# Shaping a minibinder against a mycobacterial oxidoreductase

A phenylalanine sits in a loop of our target, offering an aromatic ring for a binder to gather around. The protein is an SDR family NAD(P)-dependent oxidoreductase from Mycobacteriales, and the binder has 70 residues. Every structure and outcome here is a computed prediction, with no experimental check.

Target sequence: MTSTVLYENSSDIRDLEGKVVVVTGATGGLGAAMARSFAAAGARLVLTGRNADAGDTLVRSLSEEGAQAWFCPGDLREVATTENIRSLVVEHLEGRIDVVVLNAGVISFGPLTDMTTEQYDDMMNVNVRAPWMCIRELHSLIADGGSVLVTSSVSAFTYFPGEGVYCMTKAAVSQMVRALAVELGGRGIRVNAICPGVIDEAGMSHDAFADTDDPEAESRNAAAISPLRRNGQPHDVSRAAVYLASDASAFITGSSLVIDGGVSIPRLIPT

Starting binder: MTKEERKEKKKRLFLRYLLMRFMLQQKASIGDLEEYEKLLKKFKKFFKKFKKFLKKYSDDDDDHGRVEIN

Predicted structure:
Amino acid sequence: MTSTVLYENSSDIRDLEGKVVVVTGATGGLGAAMARSFAAAGARLVLTGRNADAGDTLVRSLSEEGAQAWFCPGDLREVATTENIRSLVVEHLEGRIDVVVLNAGVISFGPLTDMTTEQYDDMMNVNVRAPWMCIRELHSLIADGGSVLVTSSVSAFTYFPGEGVYCMTKAAVSQMVRALAVELGGRGIRVNAICPGVIDEAGMSHDAFADTDDPEAESRNAAAISPLRRNGQPHDVSRAAVYLASDASAFITGSSLVIDGGVSIPRLIPT
Amino acid sequence: MTKEERKEKKKRLFLRYLLMRFMLQQKASIGDLEEYEKLLKKFKKFFKKFKKFLKKYSDDDDDHGRVEIN
């Protein structure tokens, strides 16, 4: 024993021991981070994503750490993907889901009046229709006392030029979260959104300014605009996801948790 | 450029987009018009290149010039 707070900072803290967690969009950076945090908290995982090679690699990595995980490749715009998740849970997991994480999302840019129907339909199908359909198909397998998490955005309640349709999709899922929280509340199932800010996967922020005269200074100055004076890391989000998935948040439903270091807060005074 | 290299570049460009977007909102919020205009010019140049990149590789990625987030 080398620390007086070991269990508070250790993988031995298992708030989700034995829980079955479905994570959509699991092969992206944030999705994979959540999968790893759920596994470290004791969960058994069903992971989905379009990238089968990345999914298989993630499952192998989790298995090497002692976790039980399955990968269901597929596109959540296709109902067959959700049907395959359902079949896997029935066959291998006693027909029980404790947590569903709806994480996949896409953005295309343009003024609302220039948006093509293809761009509009793509964003609506991925960001709104797929998570709705996923819950429609899985809700009967979600255990009483379960938890549903939706990755939303500050764009659900703010606007930036060129993000109009994306903002529409995030506002729609934010209302879906409230509707599901009311409808599923009688079963003790909680439904909440997480709204990440700027998340710096593996220090990509430095490389993001590589074509400038001083990439390190530009990256540092950009990160410093948040009140917490840094970009988020994937674990800043995934730890909050574990909390909202666990019984520690048993009285929280219909809520949106902003995890952005304060960057989205309007400020009228130079900092 | 390989598909994996394009995916990584798309992530880096989107991260820069997010950072510049919030920097613009901050400058507008505090009313620093001169700094806002300077940053806006840099943003427009960057964003034009970013959109051009998304369009150039849209057919190769089957993602129609979108950015996958999360």
């Amino acid at each position: 024993m080398t620390s007086t707070v070991l269990y508070e900072n250790s993988s031995d803290i298992r708030d989700l021991e034995g829980k079955v967690v479905v994570v959509t969009g699991a092969t992206g950076g944030l999705g994979a981070a959540m999968a790893r945090s759920f596994a470290a908290a004791g969960a058994r995982l069903v992971l989905t994503g379009r990238n089968a090679d990345a999914g298989d690699t993630l499952v192998r990595s989790l298995s090497e750490e002692g976790a039980q995980a399955w990968f269901c490749p597929g596109d959540l715009r296709e109902v067959a993907t959700t049907e395959n998740i359902r079949s896997l849970v029935v066959e291998h997991l006693e027909g029980r889901i404790d947590v569903v994480v709806l994480n996949a999302g896409v953005i295309s840019f343009g003024p609302l009046t220039d948006m093509t129907t293809e761009q509009y339909d793509d964003m609506m199908n991925v960001n709104v229709r797929a998570p709705w359909m996923c819950i429609r198909e899985l809700h009967s397998l979600i255990a009483d006392g379960g938890s549903v998490l939706v990755t939303s955005s500050v764009s659900a309640f703010t606007y930036f030029p060129g993000e109009g349709v994306y903002c529409m999709t995030k506002a729609a899922v934010s209302q879906m979260v409230r509707a599901l929280a009311v409808e599923l509340g009688g079963r003790g199932i909680r439904v909440n959104a997480i709204c990440p800010g700027v998340i710096d996967e593996a220090g990509m922020s430095h490389d993001a300014f590589a074509d400038t005269d001083d990439p390190e200074a530009e990256s540092r100055n950009a990160a410093a605009i948040s009140p917490l004076r840094r970009n988020g890391q994937p674990h800043d989000v995934s730890r909050a996801a574990v909390y909202l998935a666990s019984d520690a948040s048993a009285f929280i439903t219909g809520s949106s948790l902003v995890i952005d270091g304060g960057v989205s807060i309007p400020r009228l005074i130079p900092t | 450029m390989t598909k994996e290299e394009r995916k990584e570049k798309k992530k880096r460009l989107f991260l820069r987009y997010l950072l510049m977007r919030f920097m613009l909102q901050q400058k507008a919020s505090i009313g620093d018009l001169e700094e806002y205009e300077k940053l806006l010019k840099k943003f427009k140049k960057f964003f034009k290149k970013f959109k051009k990149f998304l369009k150039k590789y849209s057919d190769d990625d089957d993602d129609h010039g979108r950015v996958e987030i999360n």

That phenylalanine is target F160. The binder meets it with two helices, and extends a tail toward target G105 and I107. Each round mutates the template, the best design so far.

## Round 1: R21->K

In what direction, if any, would R21->K move binding?

Prediction: Upward, and K21 joins the template.

In the first helix, lysine keeps arginine's salt bridge to target E163 and its packing on target F160, but stops packing on E163. The slimmer cation may fit more easily, though the contacts hardly explain the gain.

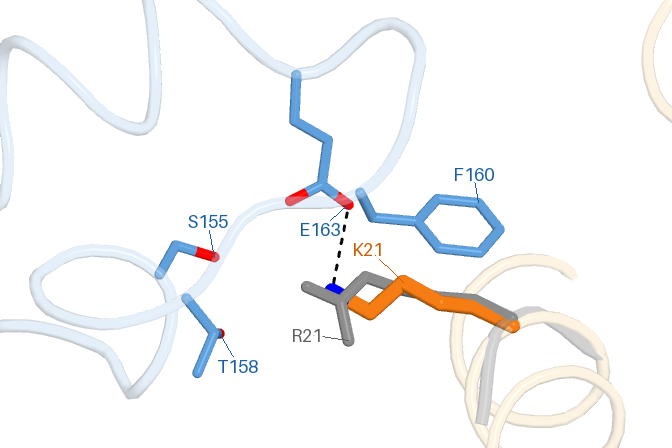
R21->K near target F160 and E163, with the old side chain gray, the new one orange and target residues blue. The close-ups each come from a single predicted structure, whose polar contacts are dashed; the discussion ignores those that don't recur across predictions.

## Round 2: E8->W, Y17->L, L19->D, S29->Q

Do these first-helix mutations reduce affinity?

Prediction: Yes, affinity seems to fall sharply.

The model cannot place this binder reliably, so we have only the old contacts. L19 lay against target V198, F209 and A222, a greasy pocket where aspartate's charge would be costly to bury. Y17 hydrogen-bonded to target E163, which leucine's side chain cannot do. S29 bonded to the backbone of target R267, and E8 only grazed M204. No single mutation can be blamed.

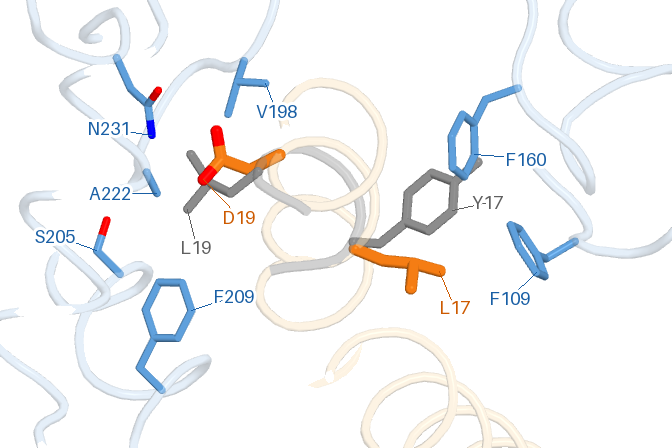
L19->D and Y17->L, with target F109, F160, V198 and F209.

## Round 3: V67->Y

Quick question: does V67->Y make the binder bind better?

Prediction: No, binding stays about the same, and the template stands.

Both residues pack on target I107 and pair with it backbone to backbone. That hydrogen bond needs no particular side chain, which may explain the tolerance at this tail position.

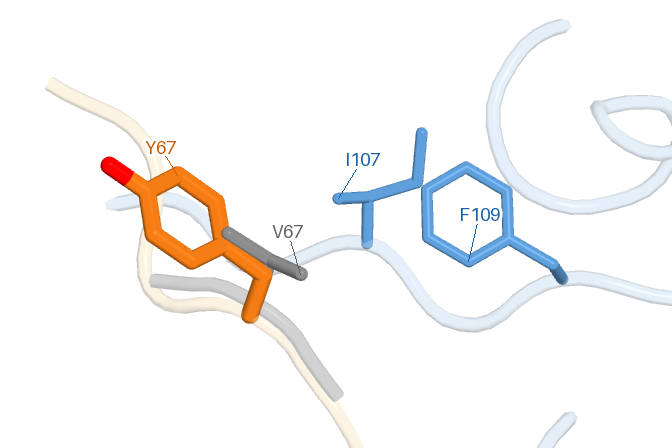
V67->Y beside target I107 and F109.

## Round 4: R16->A

Following R16->A, how does the binder compare with the template?

Prediction: It binds worse.

From the first helix, arginine lays its stem on target A208 and F209 and forms a salt bridge with D211. Alanine reaches only A208, so lost packing or lost charge pairing could be responsible.

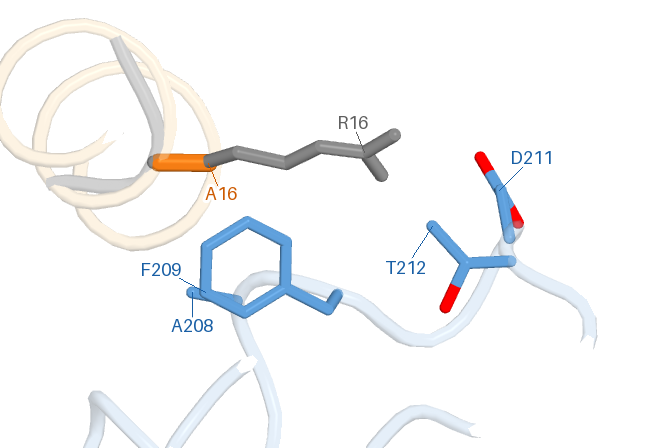
R16->A near target A208, F209 and D211.

## Round 5: R16->L

What would you expect from R16->L?

Prediction: Weaker binding, likely, so R16 stays.

Leucine retains the packing on target A208 and F209 but offers D211 nothing. Taken with alanine, this suggests that hydrophobic contact is insufficient here and a polar tip matters.

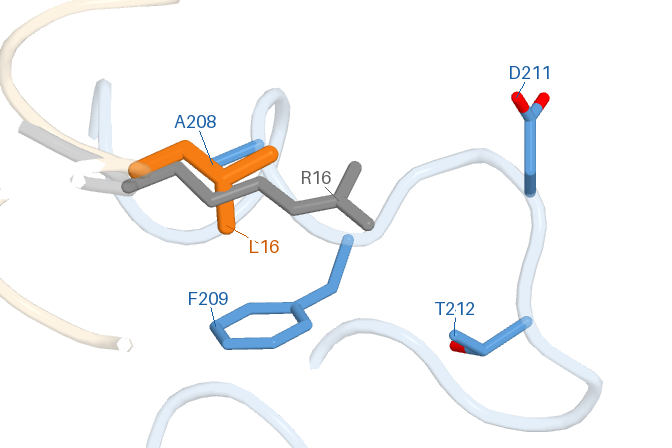
R16->L near target A208, F209 and D211.

## Round 6: L19->M, Q26->D, I30->R, H64->F

Does this set sacrifice binding strength?

Prediction: No, strength improves, and all four mutations enter the template.

The longer, flexible M19 leaves target V198, keeps F209 and A222, and adds S205, S219 and A223. Further along the helix, D26 turns packing against target R267 into a salt bridge. Binder R30 hydrogen-bonds to target T271 and the I269 backbone, though it brings a positive charge near R267. In the tail, F64 rests on target E118 and D122, which histidine only brushed. The credit belongs to the group.

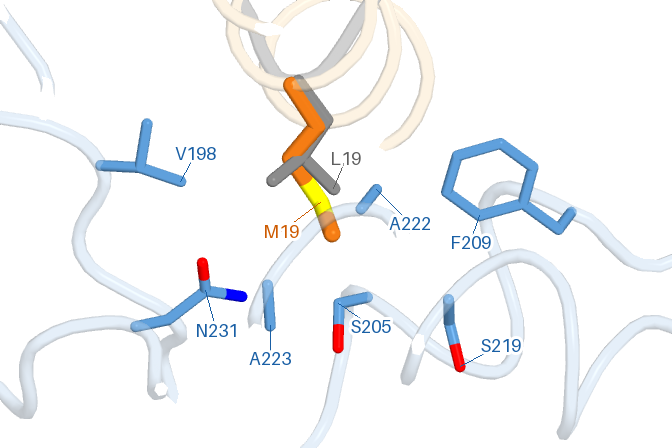
L19->M among target V198, F209, S219, A222 and A223.

## Round 7: Q25->H, F50->I

Which way, if any, would this pair move binding?

Prediction: Steeply downward.

Binder Q25 packed on target F160, whereas histidine lies against P266. In the second helix, F50 met target F109, but the shorter isoleucine holds no lasting contact. Binder Y17 and F43 also lose F160. Uncovering both target rings plausibly explains the drop, although we cannot separate the mutations.

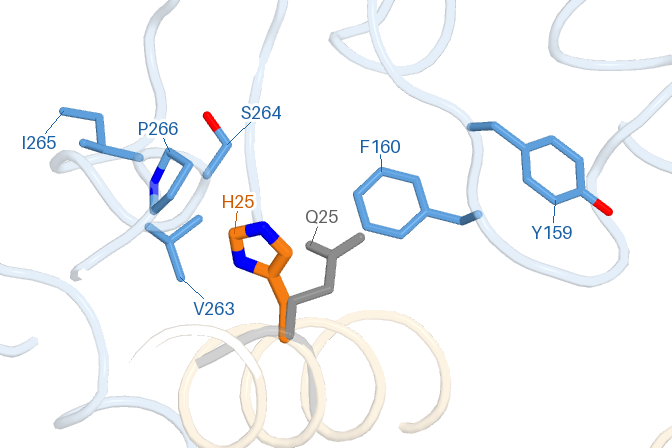
Q25->H near target F160 and P266.

## Round 8: R16->V, M19->H, S29->V, F50->Y

Do these mutations lower affinity?

Prediction: Yes, affinity seems to decrease greatly.

V16 loses target F209 and D211, echoing alanine. H19 hydrogen-bonds to target N231 but gives up S219 and A223, placing a polar ring in a largely hydrophobic pocket. V29 lacks the hydroxyl that bonded to the target R267 backbone. Y50 still packs on target F109. Several losses may be adding up.

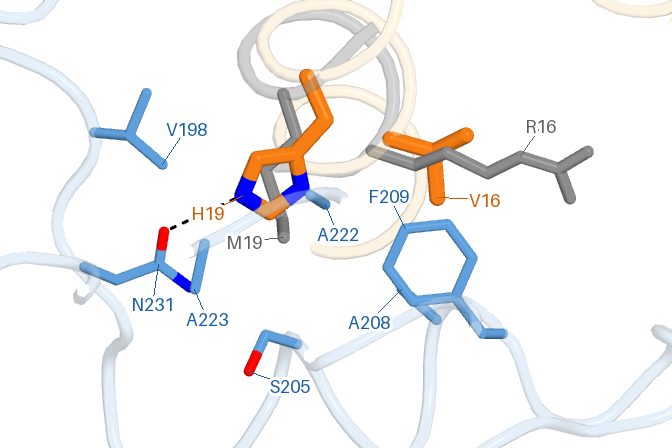
M19->H and R16->V, with target A208, F209, A222 and N231.

## Round 9: K11->H, V67->Y

Does this pair make the binder bind better?

Prediction: No, binding is about the same, and neither mutation is kept.

Early in the first helix, K11 formed a salt bridge with target E201 and packed on M204; histidine touches A202 instead. Y67 again preserves the backbone pairing with target I107. The E201 bridge appears dispensable.

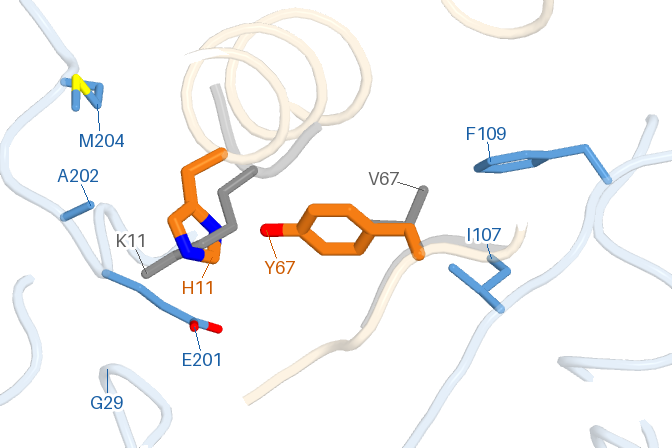
V67->Y and K11->H, with target I107, E201, A202 and M204.

## Round 10: R16->Q

After R16->Q, how does binding compare with the template's?

Prediction: It is comparable, and the template keeps R16.

Glutamine packs on target A208 and F209 and replaces the D211 salt bridge with a hydrogen bond. Set beside alanine and leucine, it suggests that this position needs reach and a polar partner for D211, with a full charge optional.

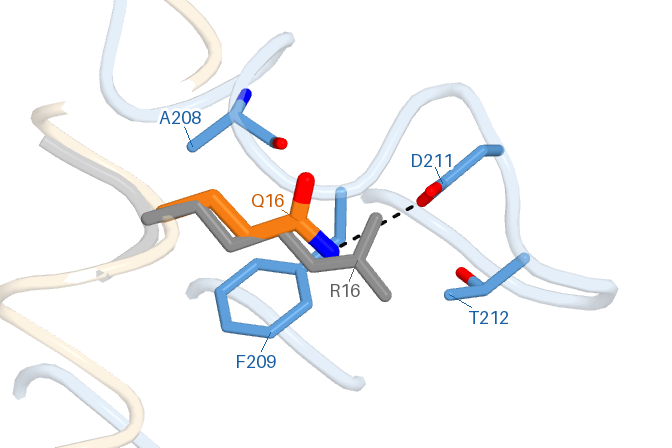
R16->Q near target A208, F209 and D211.

## Round 11: R30->Q

What should we expect if R30->Q is applied?

Prediction: Roughly unchanged binding, so R30 remains.

Glutamine gives up the hydrogen bonds to target I269 and T271, packing on I269 and P270 instead. It also removes the like charge beside target R267. These effects may cancel, or this position may simply contribute little.

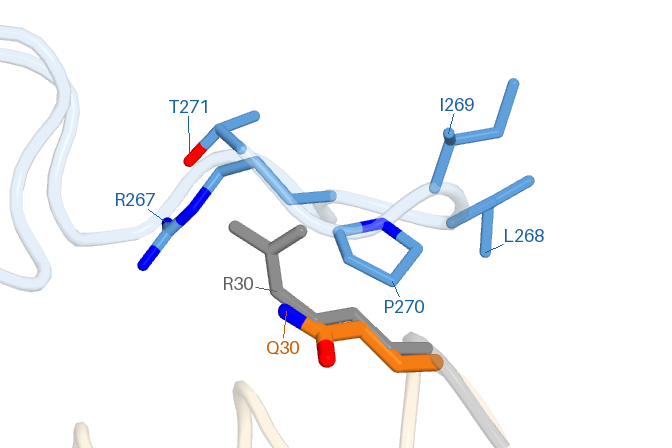
R30->Q near target R267, I269, P270 and T271.

## Round 12: D62->V, I69->L

Do these tail mutations cost binding strength?

Prediction: No, strength improves, and both are carried forward.

Leucine keeps the backbone bond to target G105 and the packing on G105, V106 and Y166, while its different branching adds I107. D62 had no stable contact, and valine only skims target D122. Neighboring binder D61, however, gains salt bridges to target R50 and R77. Either snugger packing or a resettled, less acidic tail could account for the gain.

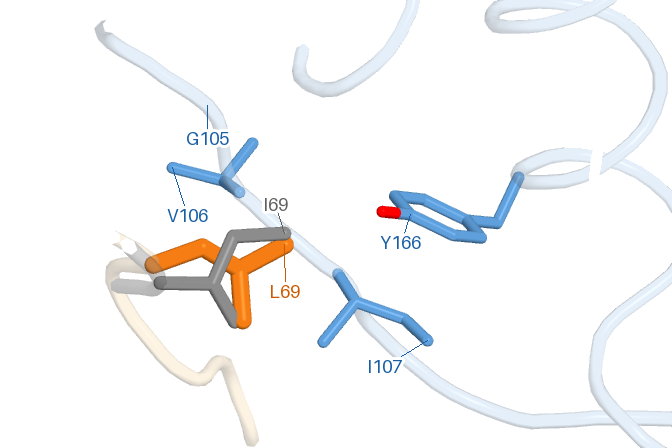
I69->L among target G105, V106, I107 and Y166.

## Round 13: M19->L, R30->I

Where, if anywhere, would these two reversions move binding?

Prediction: Downward.

L19 returns to target V198 and loses S219 and A223. I30 still packs on target R267, now without the like charge. Since position 30 tolerated glutamine, the loss of methionine's reach is the likelier cause, but this pair does not prove it.

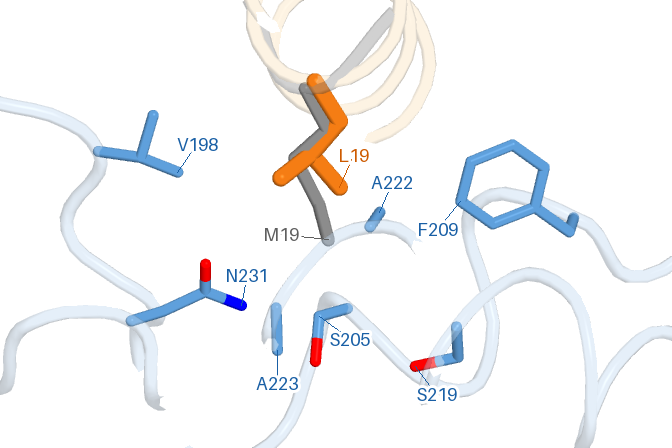
M19->L among target V198, F209, S219, A222 and A223.

## Round 14: R66->Y, N70->K

Does this pair reduce affinity?

Prediction: Yes, affinity seems to drop by a wide margin.

The tail slips out of register. Binder N70 had hydrogen-bonded to the backbone of target L30, G31 and N103, while R66 formed a salt bridge with target D122. Now Y66 occupies the spot by target L30, and K70 moves to V106 and I107. The original residues probably hold the tail in place, though their shares are unknown.

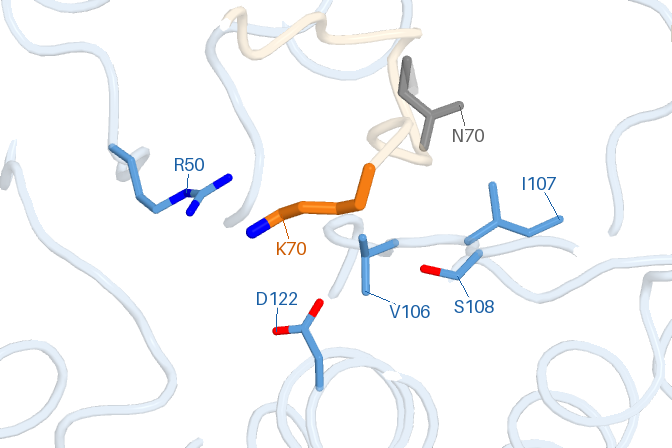
N70->K near target V106 and I107, with the old binder laid onto the new pose.

## Round 15: M23->I, R30->A, F64->W, L69->F

Do these mutations give a better binder?

Prediction: No, it binds far worse.

The binder's pose shifts. I23 leaves target A222 and I225 for F209, and A30 leaves target R267 for I269 and P270. In the tail, W64 moves from the patch around target E118 and D122 to R50. F69 retains only packing on target G105, losing the backbone bond. The larger rings may not fit, but such broad movement obscures individual causes.

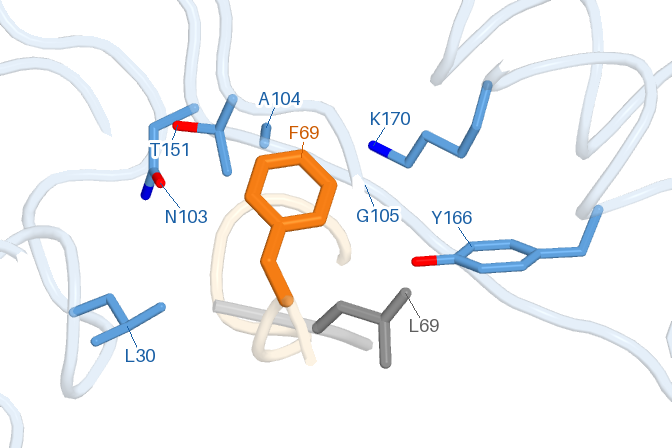
L69->F near target N103, G105 and Y166.

## Round 16: E8->K, F47->L

With these mutations, how does the binder compare with the template?

Prediction: It binds worse.

Position 8 goes from grazing target M204 to having no regular contact. L47, in the second helix, still packs on target F109, yet binder Y17 and F43 lose F160. The larger phenylalanine may support this aromatic cluster, although the charge reversal could also matter.

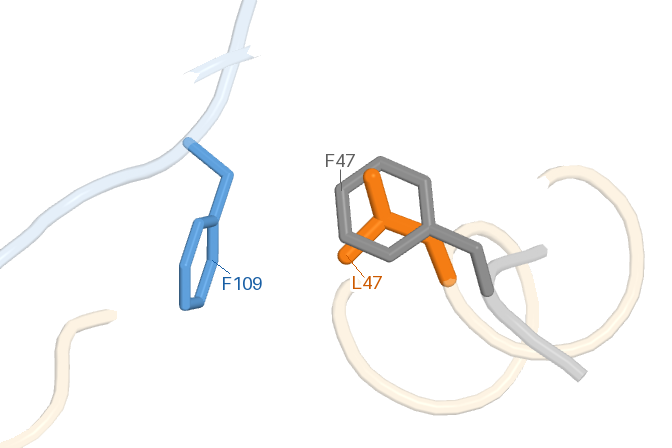
F47->L beside target F109.

## Round 17: R12->Q

What would you expect of R12->Q?

Prediction: Roughly unchanged binding, and the template stays.

This first-helix arginine packs on target M204, D207 and A208 without a salt bridge. Glutamine keeps M204 and A208, so the stem may matter more than the charge.

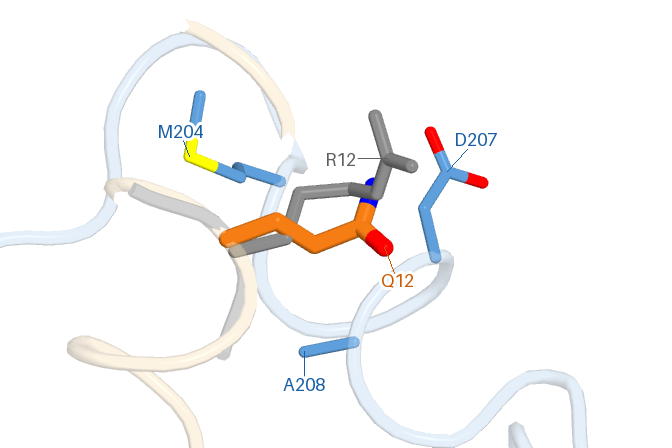
R12->Q near target M204, D207 and A208.

## The resulting design

The best design comes from round 12 and carries L19->M, R21->K, Q26->D, I30->R, D62->V, H64->F and I69->L. It is predicted to bind far better than the starting binder, with a confidently modelled interface.

Final binder: MTKEERKEKKKRLFLRYLMMKFMLQDKASRGDLEEYEKLLKKFKKFFKKFKKFLKKYSDDDVDFGRVELN

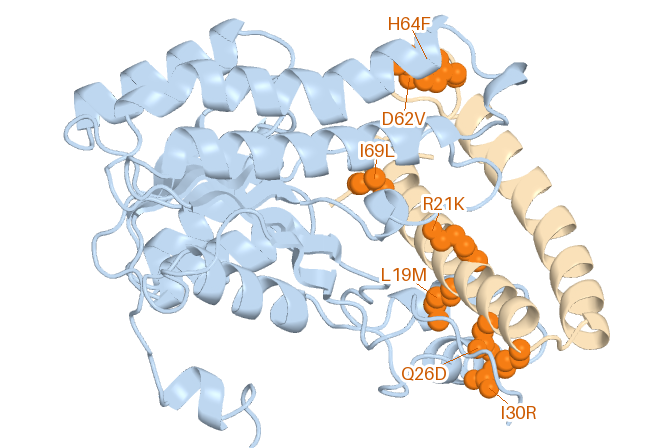
The final complex, with the target pale blue, the binder pale orange and side chains that differ from the start as orange spheres.

## What does this target want?

The predictions favor keeping target F109 and F160 covered, here by binder Y17, Q25, F43, F47 and F50, with K21 pairing with target E163. Binder position 16 wants a long polar side chain that reaches target D211. Position 19 seems best served by a flexible hydrophobe such as methionine, and D26 complements target R267, though neither was tested alone.

In the tail, the favored design keeps backbone pairing with target G105 and I107, with binder F64 and R66 against target D122, L69 against Y166, and N70 bonded near N103. Binder positions 11, 12, 30 and 67 look more forgiving.

The predictions argue against nonpolar replacements at binder position 16. More tentatively, since these came in combinations, they discourage polar residues at 19, smaller side chains at 47 and 50, larger rings at 64 and 69, and replacing R66 and N70 together.